Scientist: The target is a CARD domain-containing protein from Amphimedon queenslandica: MNYATLVDAITNNLYRVTNGLYAKGLIPMETVSHIQTANAISDIVKSGQLMSVLQKQLEASSTPEQYLTEVCHILINQQHRTLTDIATSILHQLGKSKLVNVGSHTALPSPLHDESKAPVTNRR

The starting minibinder is: DSDRKKARYDLRILRRWRRVYEGRLDRYKRELKKNPDNSDISSSLKIIIIFIKAVIKVLEPFIDMLIKILSQ

Modelled complex:
């Protein structure tokens, strides 16, 4: 694999994930704008910057389990093997933590169960 | 060439981020040990640790691929 092929494989995932996260209010507009307009840095580096923003949002969240679960659902929705594998691993580990707190129900909350109670996020 | 220069720069950045995230993981694990089990703080720390572990897991194959590209 050469460098150009590596960057092309990442580029498609980066922009789809970024747009999906923004549409659900999981990242701020400033992050989307930076990723779309920063021409001097590679998409590999932009992907790392996105991960840094996600950590910041997670640390600031009053509901970090819900926040991370929603991020995982965005990754799965891209229908990409690598993103799904990452998200599934995270959701599995969240299920172990949830069993300690809640009891005998499934480890994964339904992503669509309470869509009408969405957090305060930018929809439009 | 231009691609090799870009790959070297990216590799330096990703290695730095790996070091940063590994350090954060260690600090969050220490904070988890300081807090009582089943506390709200302990629960939040566990979630952040899960995320940081996932970030490190994502960084490793990119670092490995860049090293392989640069060794060709």
């Amino acid at each position: 694999m050469n460098y150009a092929t590596l960057v092309d494989a990442i580029t498609n995932n980066l922009y789809r994930v970024t747009n999906g996260l923004y549409a659900k209010g999981l990242i701020p507009m400033e992050t989307v704008s930076h990723i779309q307009t920063a021409n001097a840095i590679s998409d590999i580096v932009k992907s790392g910057q996105l991960m840094s923003v996600l950590q910041k949002q997670l640390e600031a969240s009053s509901t970090p389990e819900q926040y991370l679960t929603e991020v995982c659902h965005i990754l799965i929705n891209q229908q990409h093997r690598t993103l799904t594998d990452i998200a599934t691993s995270i959701l599995h580990q969240l299920g172990k933590s949830k069993l300690v707190n809640v009891g005998s129900h499934t480890a994964l909350p339904s992503p669509l169960h309470d869509e009408s109670k969405a957090p305060v996020t930018n929809r439009r | 060439d231009s691609d090799r220069k870009k790959a070297r720069y990216d590799l330096r950045i990703l290695r730095r981020w790996r070091r940063v995230y590994e350090g954060r993981l260690d600090r969050y694990k220490r904070e988890l040990k300081k807090n009582p089990d089943n506390s709200d703080i302990s629960s939040s720390l566990k979630i952040i640790i899960i995320f940081i572990k996932a970030v490190i897991k994502v960084l490793e194959p990119f670092i490995d691929m860049l090293i392989k590209i640069l060794s060709q």

Colleague: All structures and outcomes here are computed from models of the interface, not measured.

Scientist: What does S44N do? The binder's S44, in helix 2, only grazes target P64.

Colleague: Predicted binding is about the same, so the start remains the parent. Asparagine rests against P64, but that contact apparently adds little.

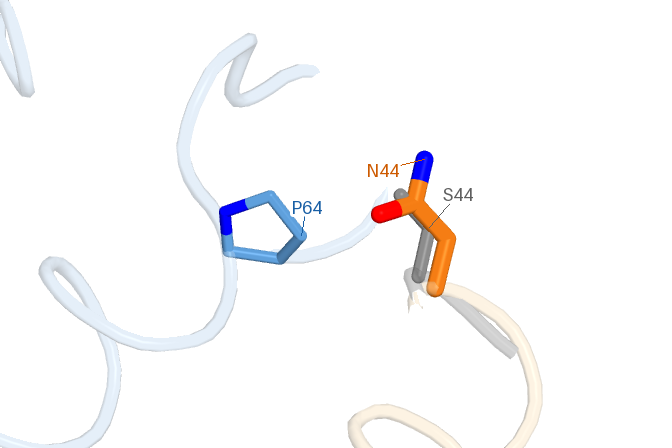
S44N beside target P64, with the old side chain gray, the new one orange and the target blue. Each close-up shows one of several predicted models, with close polar atoms joined by dashes; only those that persist from model to model count as bonds in the text.

Scientist: And Y21A/I48P/I50G/V58L? Y21 hydrogen-bonds to the backbone of target S52. I48 meets target L58 and E59, I50 meets target I90, Q93 and L94, and V58 meets target M51 and I86.

Colleague: This mutant is predicted to bind far more weakly and cannot be placed reliably. Proline and glycine probably destabilize helix 2 while removing nonpolar contacts, though no single change can be blamed.

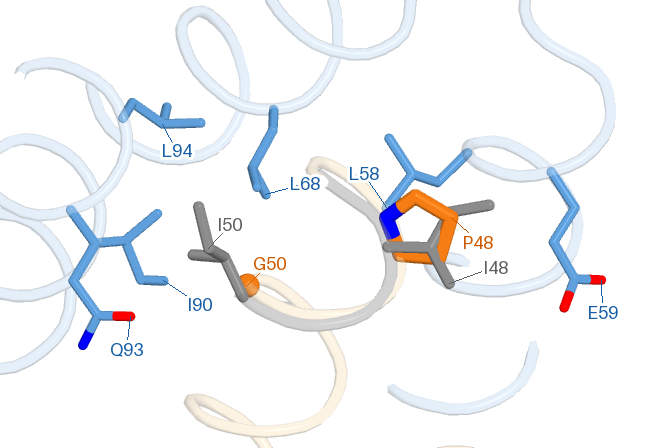
I50G and I48P laid onto the parent's pose, with target L58, E59, L68, I90, Q93 and L94.

Scientist: What about L14Q/A54G/F62H/L66N? L14 lies against target I44, A54 against target I90, F62 against target I10, and L66 against target Y3 and L6.

Colleague: Modelled binding is much weaker, with no trustworthy arrangement of the complex. Making three nonpolar side chains polar and removing a fourth likely suits this greasy surface poorly.

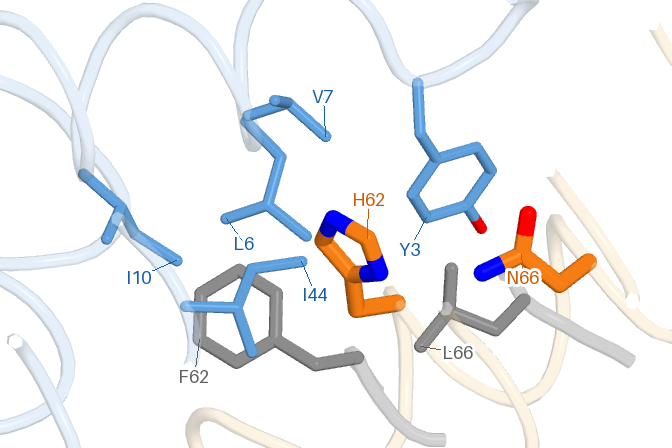
F62H and L66N with target Y3, L6, V7, I10 and I44.

Scientist: And F62M alone, replacing the helix 2 ring that touches target I10?

Colleague: It is predicted to bind more tightly and becomes the parent. M62 keeps the I10 contact, and binder M65 now reaches target M1. A flexible nonpolar chain may fit here more easily than a rigid ring.

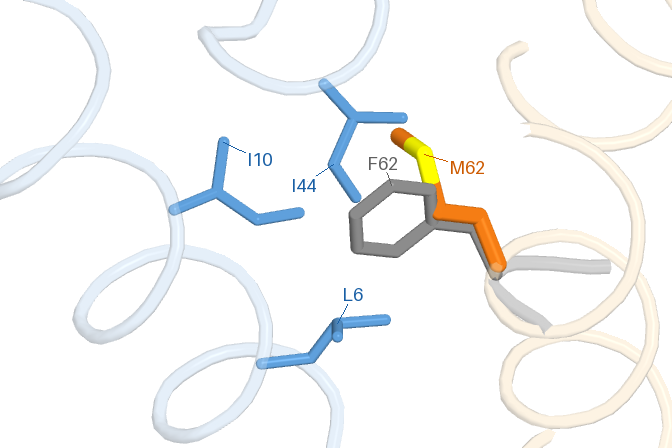
F62M with target L6, I10 and I44.

Scientist: What does L32H do? The binder's L32, in helix 1, has no consistent target contact.

Colleague: The prediction hardly moves, and the parent stays. Histidine finds no lasting partner either, which probably explains it.

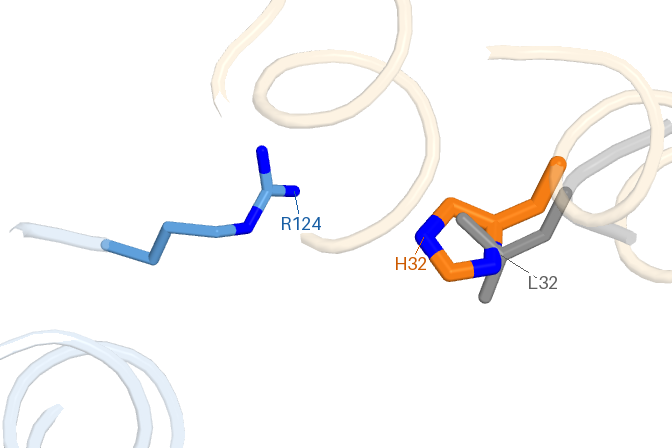
L32H with target R124.

Scientist: How about R24D/K46R/A54T/P61A? R24 lies against target Q55 and hydrogen-bonds to it. K46 brushes target S97, V100 and N101, A54 touches target I90, and P61 has no regular partner.

Colleague: Together they are predicted to bind more tightly, and all four carry forward into the new parent. D24 retains a hydrogen bond to Q55, T54 still meets I90, and R46 and A61 make no persistent contact. The binder shifts, and its D10 leaves target V45. These contacts don't explain the gain. Removing proline might steady helix 2, but that change is never tested alone.

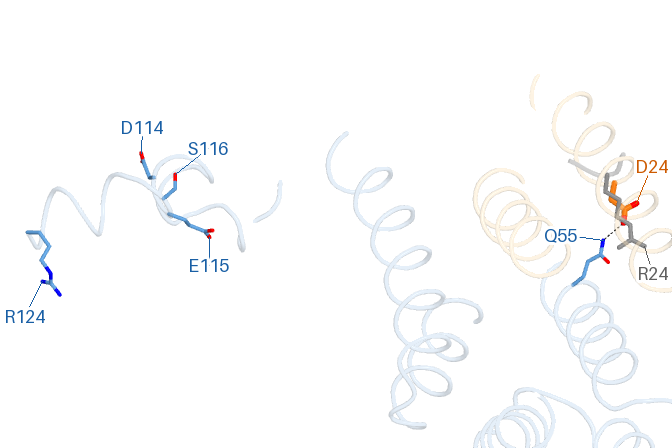
R24D with target Q55, D114, E115, S116 and R124.

Scientist: What happens with I13A, where the helix 1 isoleucine sits against target V45?

Colleague: Computed binding is essentially unchanged, so I13 stays. Alanine only skims V45, suggesting that this contact contributes little.

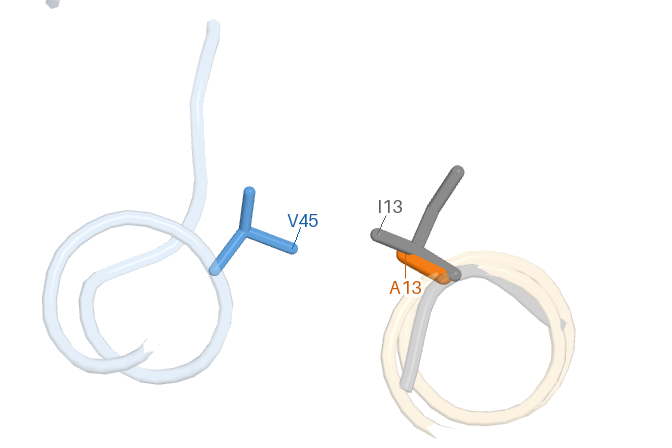
I13A near target V45, with the parent laid onto the new pose.

Scientist: And M62S? In this parent, M62 just brushes target I10, I44 and M51.

Colleague: The mutant is predicted to bind more weakly. Serine holds no target contact, binder L59 loses target M51, and binder I69 loses target L6. Methionine's nonpolar bulk may support the surrounding packing despite its own light contacts.

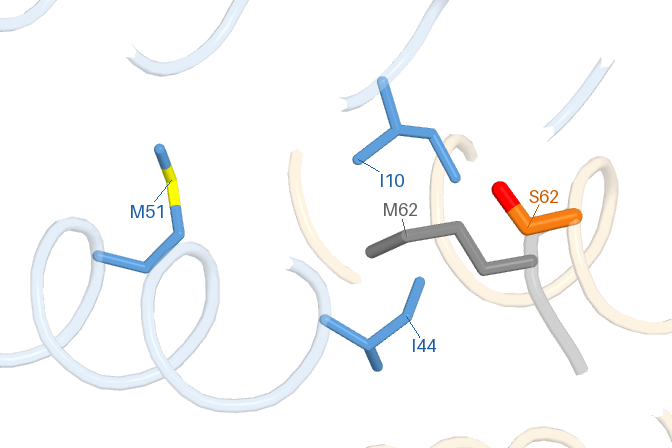
M62S with target I10, I44 and M51.

Scientist: What about D3E? The binder's D3, early in helix 1, leans on target Y3.

Colleague: There is no appreciable difference in predicted binding, and D3 stays. Glutamate keeps both the charge and the Y3 contact, so the extra length seems unimportant.

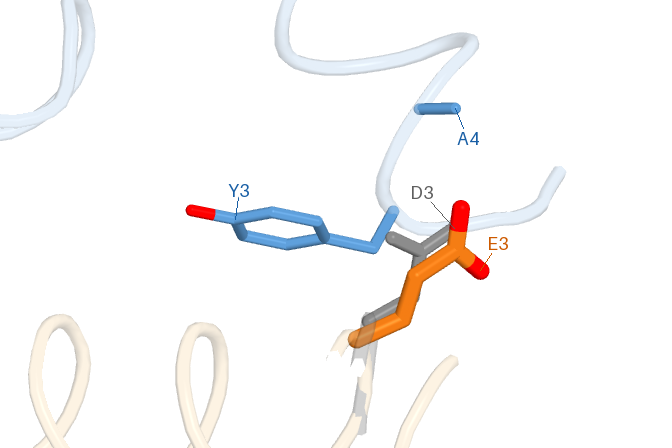
D3E with target Y3 and A4.

Scientist: And D3Y/F51I/L66I/I69M? Binder D3, L66 and I69 all meet target Y3. The latter two also touch target L6, and I69 reaches target N2. F51 sits among target L54, Q55, L58 and L68.

Colleague: Predicted binding falls sharply, and no dependable pose emerges. Isoleucine may underfill the leucine-rich pocket around F51, but the three changes near target Y3 could matter as much.

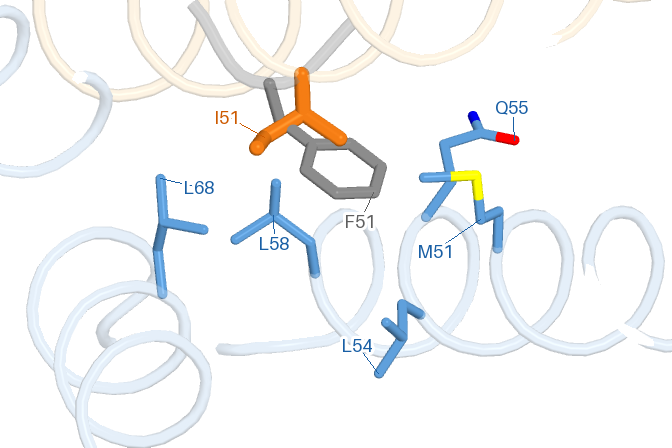
F51I with target M51, L54, Q55, L58 and L68.

Scientist: How does L14F/D24N/I69M/Q72A fare? L14 touches target I44, D24 hydrogen-bonds to target Q55, I69 meets target N2, Y3 and L6, and the terminal Q72 grazes target M1.

Colleague: It is expected to bind more weakly than the parent. F14 and M69 keep their partners, but N24 only brushes Q55, and A72 has no stable contact. As the binder shifts, its M62 gains target L6 and I10. However, its D10 loses a hydrogen bond to target S42, and its I13 and L59 leave target V45 and M51. The losses may outweigh the gains, though the changes can't be separated.

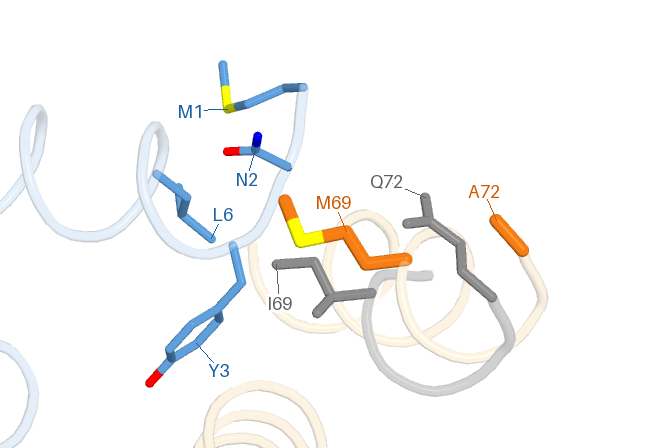
I69M and Q72A with target M1, N2, Y3 and L6.

Scientist: What about L66Q alone, at the helix 2 leucine against target Y3 and L6?

Colleague: Modelled binding weakens. Glutamine gives up both contacts and merely skims target I44. The pose moves, and binder D3, K6 and A7 all lose their packing against Y3. Leucine probably provides a nonpolar seat that holds this tyrosine against helix 1.

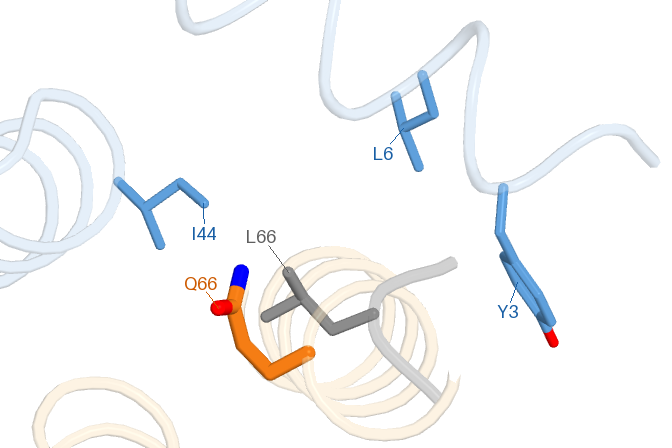
L66Q with target Y3, L6 and I44.

Scientist: And I13Q, back at the isoleucine that meets target V45?

Colleague: It is predicted to bind about as tightly as the parent, which stays. Glutamine still lies against V45, and binder D10 regains that contact. Since alanine is tolerated too, this position seems undemanding about size and polarity.

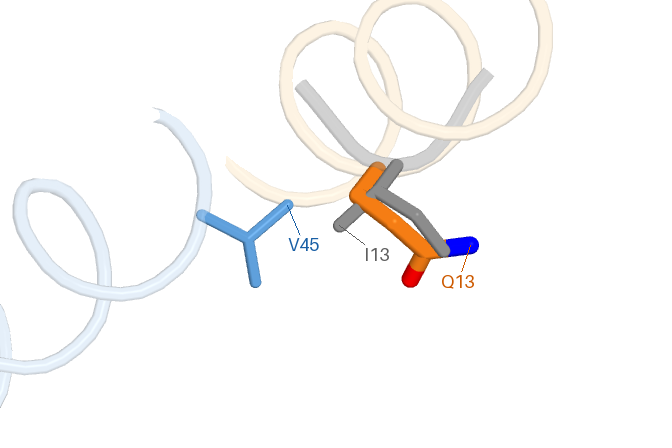
I13Q with target V45.

Scientist: What does D3I/A7F/I50M/I69Y do? Binder D3, A7 and I69 surround target Y3, with I69 also on target N2 and L6. I50 meets target I90, Q93 and L94.

Colleague: The models have it binding far more weakly. Binder I3, F7 and Y69 make no sustained contact, and M50 keeps Q93 and L94 but loses I90. In the shifted pose, binder M62 gains target I10, while binder K6, I13 and I47 lose target Y3, V45 and L68, respectively. The new rings may crowd the space around Y3, although neither is tested separately.

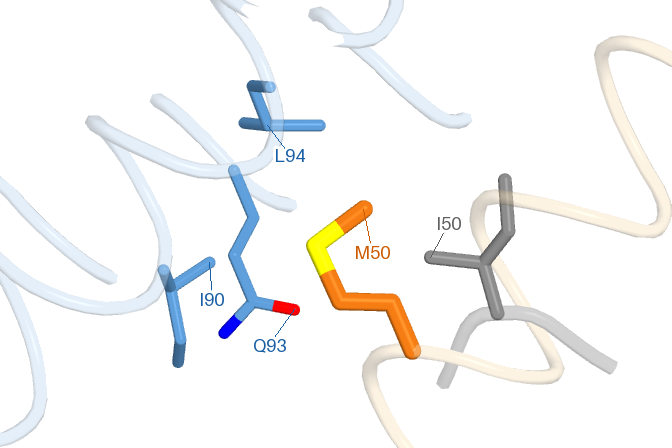
I50M with target I90, Q93 and L94.

Scientist: How about Y28H? This helix 1 tyrosine hydrogen-bonds to target Q55 and E59 and rests against the latter.

Colleague: Predicted affinity holds level, and Y28 stays. Histidine keeps only the E59 hydrogen bond. Binder D10 gains target V45, binder V58 loses target I86, and binder D24 lies near the similarly negative E59. These differences may be small or may cancel.

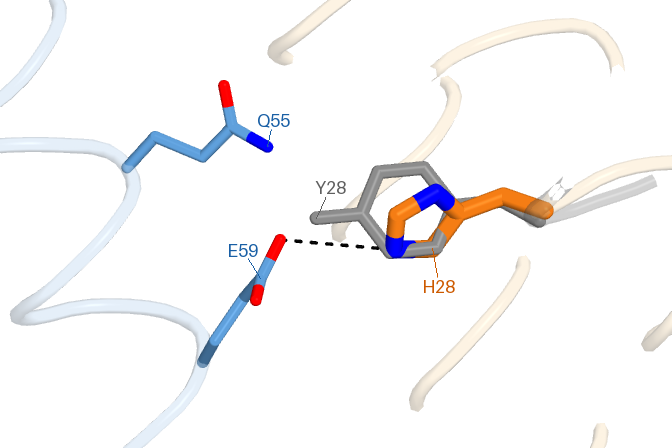
Y28H with target Q55 and E59.

Scientist: And K6R, where the helix 1 lysine lies along target Y3?

Colleague: Mutant and parent are predicted to bind similarly, so K6 remains. Arginine, also long and positive, keeps the Y3 contact and probably does the same job. Again, binder D10 gains target V45 while binder V58 leaves target I86.

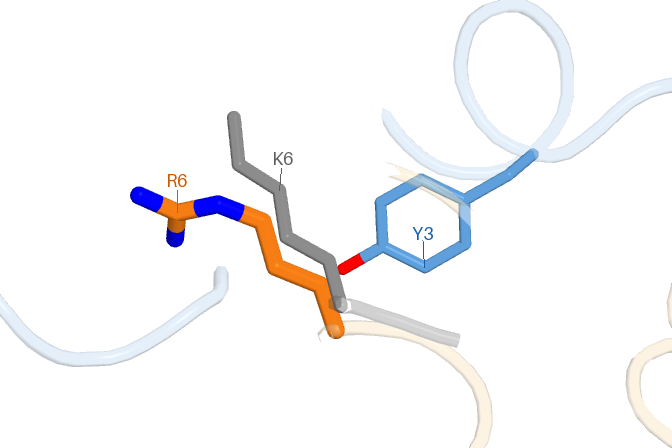
K6R with target Y3.

Scientist: What about Y28L, at the tyrosine bonded to target Q55 and E59?

Colleague: Computed binding stays much the same, and the parent is kept. Leucine makes no regular target contact, while binder D10 picks up target V45. The tyrosine's hydrogen bonds appear dispensable, perhaps because water can satisfy the same partners.

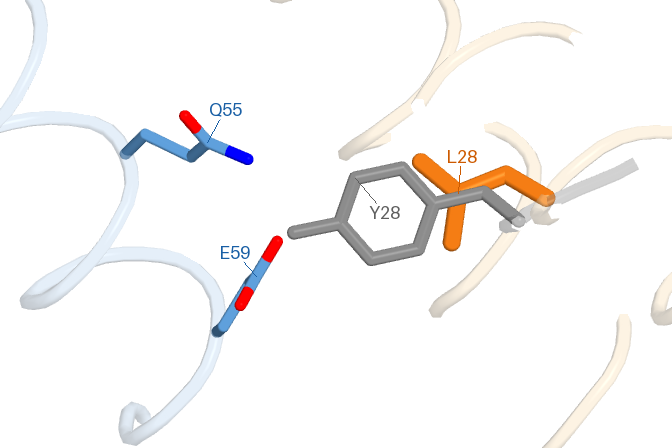
Y28L with target Q55 and E59.

Scientist: Which design comes out best overall?

Colleague: The one carrying R24D/K46R/A54T/P61A/F62M. Its interface is modelled with confidence, and it is predicted to bind far more tightly than the start. Its sequence is: DSDRKKARYDLRILRRWRRVYEGDLDRYKRELKKNPDNSDISSSLRIIIIFIKTVIKVLEAMIDMLIKILSQ

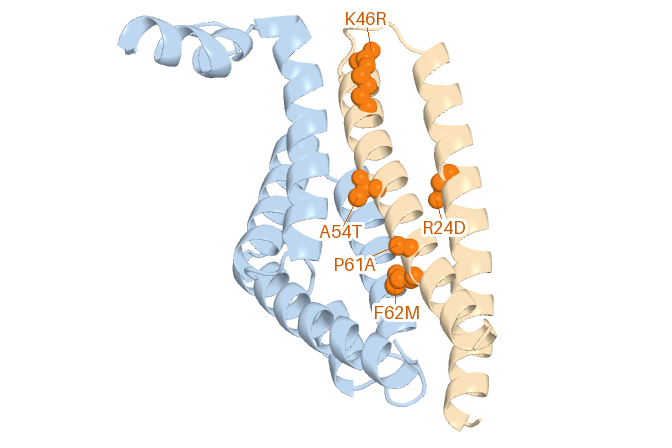
The final complex, with the target pale blue, the binder pale orange and the side chains that differ from the start as orange spheres.

Scientist: So what does this target want from a binder?

Colleague: The predictions favor a continuous nonpolar face on helix 2. Binder I47, I48, I50 and F51 cover the patch around target L58, L68 and L94, and binder V55, V58 and L59 meet target M51. Binder M65, L66 and I69 gather around target L6. Single changes give the clearest evidence at binder positions 62, where methionine is preferred to phenylalanine or serine, and 66, where leucine is preferred to glutamine.

On helix 1, D10 hydrogen-bonds to target Y3 and S42, L14 and W17 cover target I44 and V45, and Y21 bonds to the backbone of target S52, though none of the four is tested alone. Binder D24, R46, T54 and A61 are favored only as a group. Binder positions 13, 28, 32 and 44 tolerate the replacements tried, and positions 3 and 6 accept swaps that keep their charge.

The predictions argue against serine at binder position 62 and glutamine at 66. Less certainly, because these changes come in combinations, they also disfavor adding proline or glycine to helix 2, shrinking binder F51, and placing bulky rings around target Y3.